The target is a DUF4412 domain-containing protein from Planctomycetia.

Target sequence: MRNQMFTVTVLVLTASFANAQDTVANPEFTNWSKFPKGTSVVMKISSTAAGMTSETSMTTTLLEVGADKVVVETATAIKANGMEFKTPAMKRDVAKSIPLPKGTKKEDLAGGKPPGTLEEGTETLKVGGVEVKTKWYRFKLEAGGVTTESKMWRSDDVPGMMVKMEATTTGTVASTTKMELVEFKKP

Starting minibinder: MSKKEKNVKKVLKKILDLQEYEIDLMNAAPIAGGASDEIREYHKEQMAELHRKQVKAMEALREAAEKL

Modelled complex:
Amino acid sequence: MRNQMFTVTVLVLTASFANAQDTVANPEFTNWSKFPKGTSVVMKISSTAAGMTSETSMTTTLLEVGADKVVVETATAIKANGMEFKTPAMKRDVAKSIPLPKGTKKEDLAGGKPPGTLEEGTETLKVGGVEVKTKWYRFKLEAGGVTTESKMWRSDDVPGMMVKMEATTTGTVASTTKMELVEFKKP
Amino acid sequence: MSKKEKNVKKVLKKILDLQEYEIDLMNAAPIAGGASDEIREYHKEQMAELHRKQVKAMEALREAAEKL
């Protein structure tokens, strides 16, 4: 099983001098910290890969809201091929700040779309009977004979920001994946 | 646990690994934006790296599935 400590890897920065490191607010921390301790979300993932169809359920709970970090915990269950596998609940720290890449200017952080974006728009979706306004992007990535086309819907109004995703991979490997936020609940 | 059950469990773990990379990719895709070419190229390389990890996870899943 992959280490779930892979958190924010969008920006990796090593300062040349220990006391000369710039930081930026972590959007995931900013989003989670707007919600009360005990907030939970349920994500359902349906996928087909390597000739196998699976259903995964992920429940993430906000355990702690601190000044410099939040702590979330995810419990996962996957079903395929007549079998079920569950992980232990795994904690993850979400830091308030992340380091900037060397040479990054704050004006360079104005909102942007994914690399390879083909189309973008807005859409209101229902999550557990609640209407959620989303921003979506459809984008394409290519590497080594493999193409992945993805569409993702995000909203700052829900815990964790991810509302829906669909992806299709073709080439030397193939898959389809759909992720949906099924519900979220405040204590 | 039978050999078949162990092989299915291994496949399920590989599916979870793939899904975690897919989630990481989706979380990284919309960054706080960069107007400069330097930031766009850095972001593009991060996305490419996550995509390569996703592809490797798919290959590992295929290899595990061949044993079913």

Every structure and outcome here is a computed prediction, not a laboratory measurement.

Checked in silico, Asp17Lys+Asn27Glu+Gly34Gln looks like a wash. In the binder's first helix, Lys17 gives up the aspartate's contact with target Arg2, Gln34 loses the backbone hydrogen bond to target Asp108, and position 27 stays peripheral. Those contacts seem dispensable, although a new hydrogen bond from binder Gln54 to target Thr169 may compensate. The starting design remains the current lead.

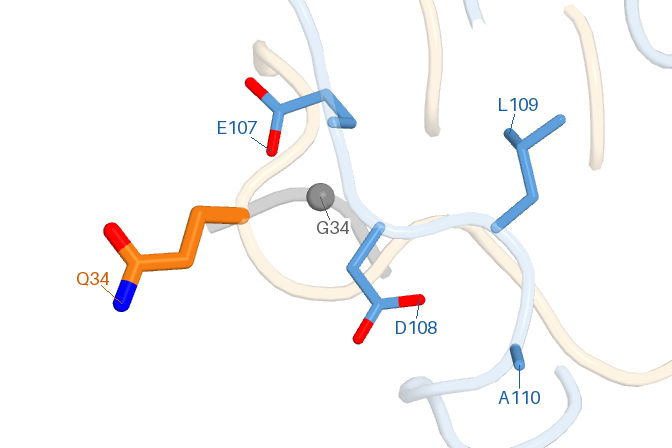
Gly34Gln, with the old residue in gray, the new in orange, and target Glu107, Asp108 and Leu109 in blue. Here and below, any dashes link polar atoms that lie close in one sampled model; the text follows the consensus of the predictions, so the two can differ.

The Ile15Tyr+Gln46Asn+Leu61Glu+Ala65Glu mutant's predicted grip on the target is far looser than before. In the current lead, Ile15 rests against target Met52, Ser54 and Ile78, and binder Leu61 against target Ala49 and Ala50. Added bulk and charge may suit these mostly nonpolar surfaces poorly, but the mutant cannot be placed reliably, so its contacts offer no explanation.

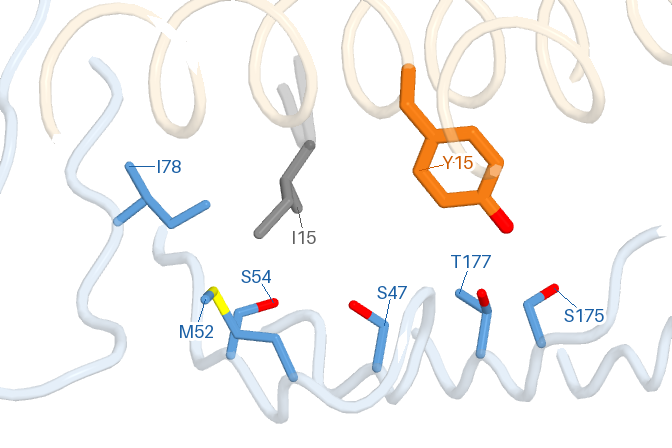
Ile15Tyr, overlaid on the earlier pose, with target Met52, Ser54 and Ile78.

Predicted binding after Ile39Thr+Tyr42Glu+Met58Gly is stronger. In the binder's second helix, Thr39 still meets target Thr104 and Asp108 and adds a hydrogen bond to the latter, plausibly because a hydroxyl suits that polar spot. Binder Glu42 lets go of target Pro101, and Gly58 sheds the methionine's packing around target Val173, while binder Ile31 gains backbone hydrogen bonds to target Gly112 and Lys113. No substitution can be credited alone; together they form the new lead.

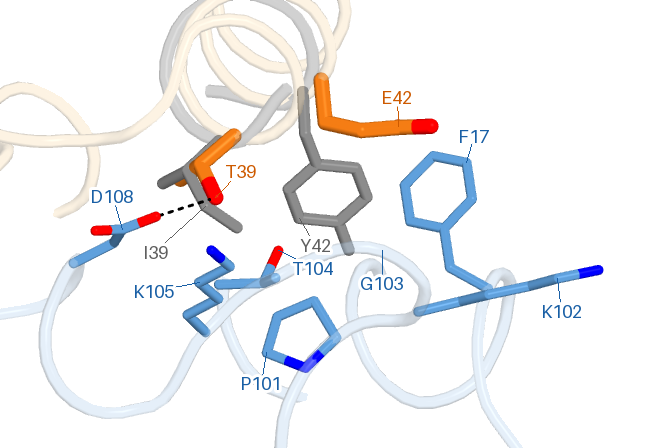
Ile39Thr+Tyr42Glu with target Pro101, Lys102, Thr104 and Asp108.

Carrying Leu12Met+Met47Asp+Leu50Phe, the binder is expected to attach far less firmly. Binder Met12 spreads further over the target strands bearing Ile78 and Phe85, and Phe50 reaches target Phe6 and Val10, but Asp47 leaves target Pro115 for Leu13 and the pose shifts. Placing a carboxylate in nonpolar surroundings may cost more than the extra packing returns. The current lead stands.

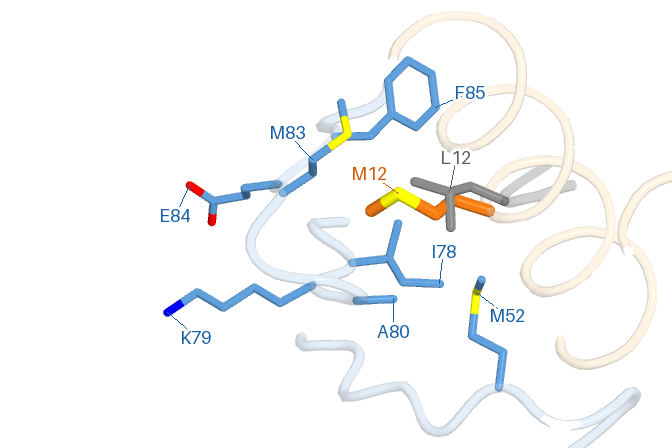
Leu12Met with target Ile78, Ala80, Met83 and Phe85.

In the Ile23Tyr+Ala29Phe+His43Leu+Gln54Ser mutant, the modelled association is far weaker than in the current lead. Binder Tyr23 and Phe29 retain their predecessors' partners, but Leu43 moves off target Pro115, and the short Ser54 loses the glutamine's hydrogen bonds to target Thr148 and Thr169. Binder Leu12 also parts from target Ile78, suggesting that the new rings disturb how the first helix sits. The mutant is dropped.

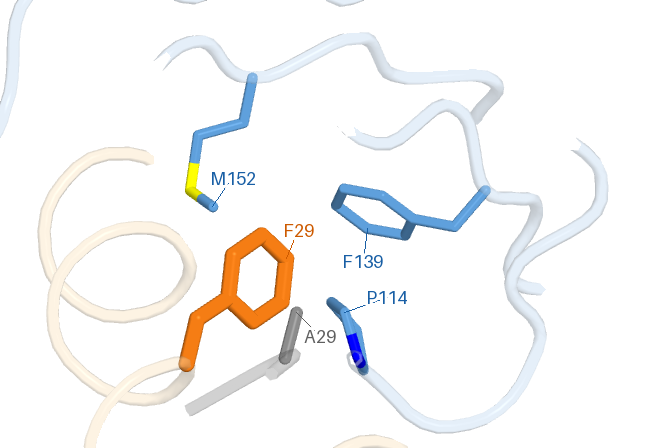
Ala29Phe with target Pro114, Phe139 and Met152.

In silico, Glu5Ala+Leu16Phe+Glu22Asp+Ala35Gly looks like a major downgrade. Binder Asp22 preserves the hydrogen bond to target Thr177 without the packing, and loop residue Gly35 gains a backbone bond to target Asp108. Phe16 reaches target Thr87, while binder positions 5, 9, 12 and 15 lose target Met83, Phe85, Ile78 and Met52, respectively. The larger ring may pry this end of the helix away. Nothing carries forward.

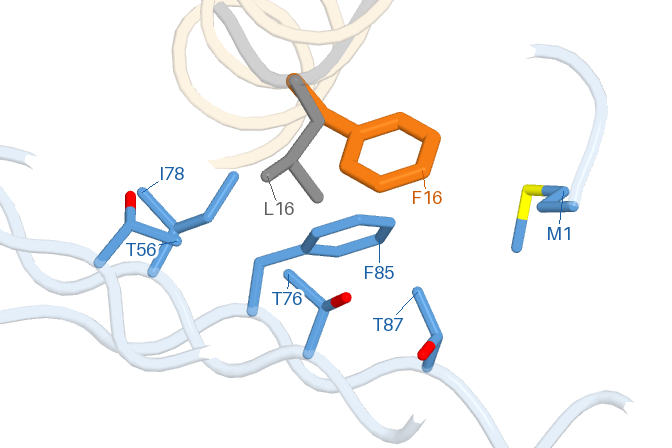
Leu16Phe with target Thr76, Ile78, Phe85 and Thr87.

The Ala29Val+Arg62Tyr mutant's computed grip is looser than the current lead's. Binder Ala29 nestles among target Pro114, Phe139 and Met152, whereas Val29 leaves that site and neighbouring Pro30 loses target Met152. The site may prefer a small residue, which also fits the Ala29Phe result. Binder Tyr62 adds packing with target Ala50 and Val173 and hydrogen-bonds to the backbone of Ala174 instead of Thr172. Neither substitution is kept.

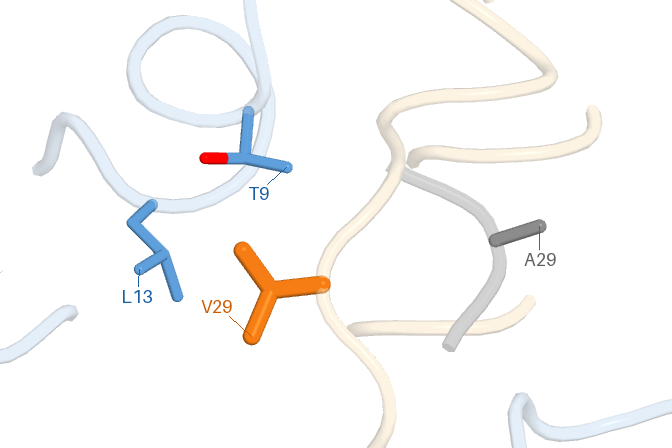
Ala29Val, with the old binder overlaid on the new pose, beside target Thr9 and Leu13.

Binding after Asn27Trp+Ala28Arg+Glu42Leu is predicted to be much weaker. None of these binder positions has much contact beforehand. Trp27 now lies against target Phe6, Glu28, Gly160 and Met161, while binder Arg28 and Leu42 only graze the surface. Binder Leu25 and Ala29 lose target Phe139 and Met152, respectively, so new bulk at the rim may disrupt more useful packing. The current lead is unchanged.

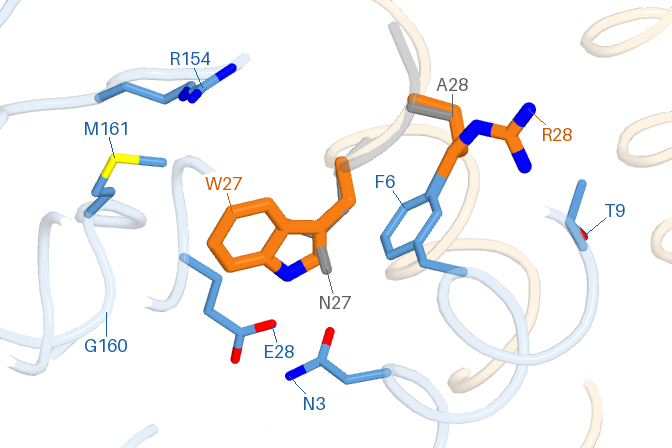
Asn27Trp+Ala28Arg with target Phe6, Thr9, Glu28, Gly160 and Met161.

With Glu20Gln+Tyr21Glu, the binder is expected to attach more firmly. Both positions release target Arg2, and position 20 loses its hydrogen bond to the backbone of target Asn3. The binder resettles, bringing its Lys9, Leu16 and Glu22 against target Met83, Thr56 and Met165, respectively. Loosening the hold on the target's N-terminus may let the first helix sit better on the strands, despite lost contacts with target Met52 and Ala80. This mutant becomes the current lead.

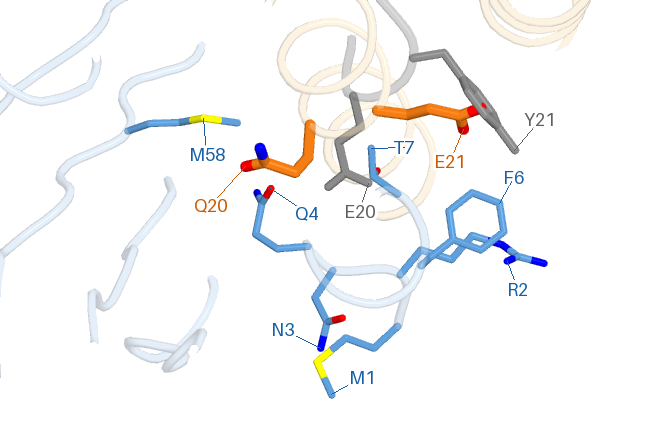
Glu20Gln+Tyr21Glu with target Arg2, Asn3, Phe6 and Met58.

In the Lys9Tyr+Gln19Tyr+Pro30Lys+Thr39Trp mutant, the predicted association is much weaker than in the current lead. Binder Tyr19 keeps target Ile45 but forfeits the hydrogen bond to Thr56. Binder Lys30 exchanges the proline's packing against target Pro114, Met152 and Arg154 for a salt bridge to Asp156. The pose changes, and these losses may outweigh what binder Trp39 gains at target Pro101 and Pro115. The mutant is set aside.

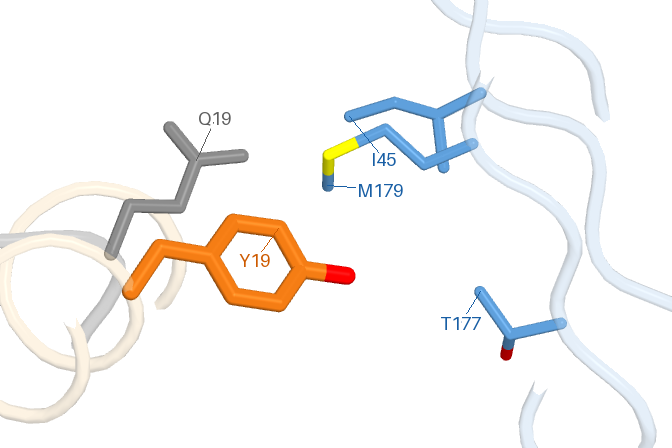
Gln19Tyr, with the old binder overlaid on the new pose, beside target Ile45, Thr177 and Met179.

Checked computationally, Leu12Ser+Pro30Met+Glu42Asp+Arg62His looks like a steep downgrade. Small, polar Ser12 abandons the leucine's packing with target Ile78, Met83 and Phe85, and binder positions 5, 8 and 9 all lose target Met83 as the pose moves. Binder Met30 and His62 find additional partners, and Asp42 stays marginal. Losing a hydrophobic anchor at position 12 is a plausible cause, though not an isolated one. The current lead holds.

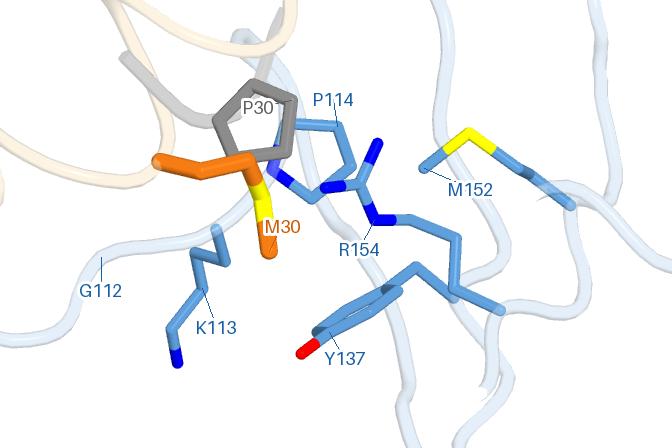
Pro30Met with target Gly112, Lys113, Pro114, Tyr137 and Arg154.

The Glu42Tyr+Gln54Asn mutant's modelled grip is hardly tighter or looser than before. The binder's restored Tyr42 leans on target Val12 and Ala15, where glutamate makes little contact, and position 54 stays at the fringe. Binder His43 loses target Pro115 and binder His51 its hydrogen bond to target Thr148, so gains and losses may cancel. The substitutions are not adopted.

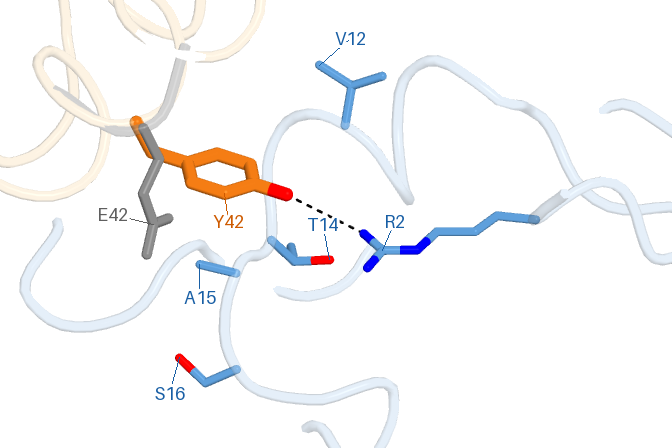
Glu42Tyr with target Val12, Ala15 and Ser16.

Computed binding after Leu12His+Leu16Phe+Gly34Thr is far weaker. Binder His12 holds target Ile78 and Phe85 but loses Met83, while binder Phe16 leaves target Ile78 and Phe85 for Met58, Thr74 and Met90. Binder Thr34 adds hydrogen bonding to target Thr104. As with earlier substitutions at positions 12 and 16, the result suggests that leucine's shape fits these strands better than the replacements do. The current lead stays.

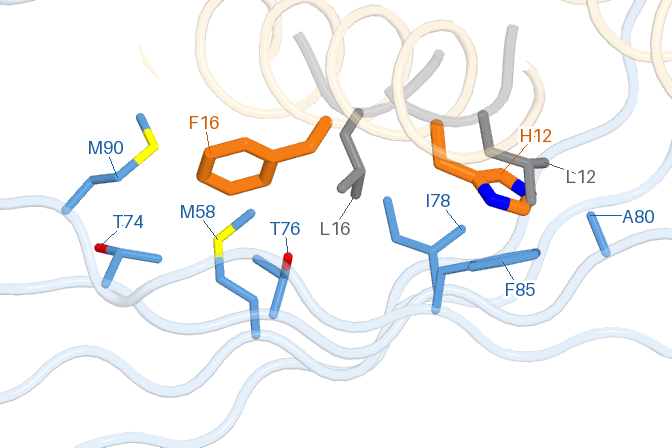
Leu12His+Leu16Phe with target Met58, Thr76, Ile78, Phe85 and Met90.

Carrying Lys9Tyr+Gln19Glu+His43Tyr+Ala65Phe, the binder is predicted to attach more firmly. Binder Glu19, similar in size to glutamine, keeps the hydrogen bond to target Thr56 and adds Ser47 as a partner. The binder's new rings extend its hydrophobic coverage: Tyr9 adds target Phe85, Tyr43 adds target Leu141, and Phe65 reaches beyond target Asn81 to Met52, Ala80 and Met83. Any of these may contribute, although Lys9Tyr also appears in a much poorer mutant. All four enter the current lead.

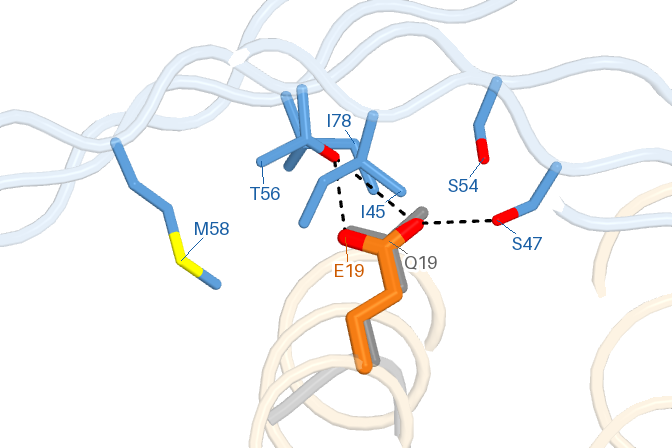
Gln19Glu with target Ile45, Ser47 and Thr56.

In the Leu16Val+Glu22Ala+Ile23Val+His51Leu mutant, the modelled association is about as strong as in the current lead, which is retained. Binder Val16 still meets target Thr76 and Ile78, and binder Val23 still meets target Met179. Ala22 and Leu51 give up hydrogen bonds to target Thr177 and Thr148, respectively, though the leucine adds target Val146. Those bonds appear nonessential, and smaller aliphatic side chains seem tolerated here.

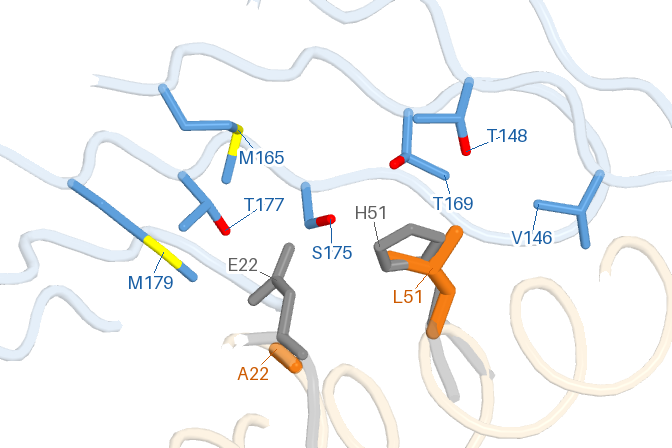
Glu22Ala+His51Leu with target Val146, Thr148, Thr177 and Met179.

The best design overall carries Lys9Tyr+Gln19Glu+Glu20Gln+Tyr21Glu+Ile39Thr+Tyr42Glu+His43Tyr+Met58Gly+Ala65Phe. It is predicted to bind far better than the start, with a confidently modelled interface.

Final sequence: MSKKEKNVYKVLKKILDLEQEEIDLMNAAPIAGGASDETREEYKEQMAELHRKQVKAGEALREAFEKL

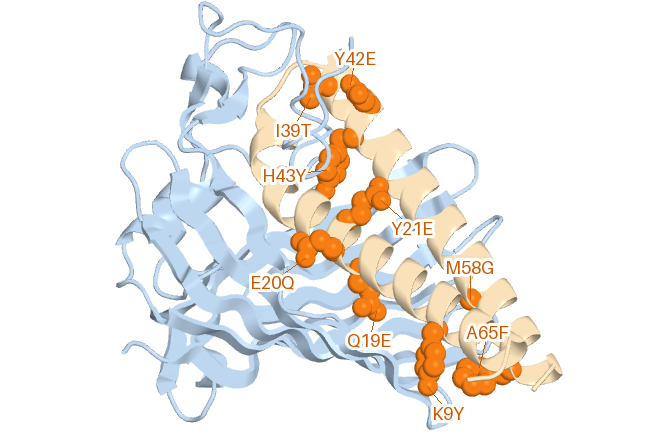
The final complex, with the target in pale blue, the binder in pale orange and side chains that differ from the start as orange spheres.

The predictions favor a binder that lays a hydrophobic helical face along the target's strands, though every preference is inferred from combined substitutions. Binder Leu12, Ile15 and Leu16 cover the patch around target Ile78 and Phe85. Leucine is preferred at 12, and leucine or valine serves at 16. Further along, binder Met26, never varied, sits among target Phe139, Met152, Met162 and Met165, while the binder's compact Ala29 and Pro30 fit beside target Pro114, Met152 and Arg154.

Around this core, the predictions favor glutamate or glutamine at binder position 19, hydrogen-bonding to target Thr56. They also favor the set of aromatic residues at binder positions 9, 43 and 65, facing target Phe85, Leu141 and Met52, respectively. Contact with target Arg2 and backbone bonds to target Asp108 appear expendable.

The changes to avoid are polar residues or methionine at binder position 12, phenylalanine at 16, tyrosine at 19, added bulk from 27 to 30, and possibly a charge at 47. New contacts at the rim seem a poor trade whenever they unseat the first helix's hydrophobic core.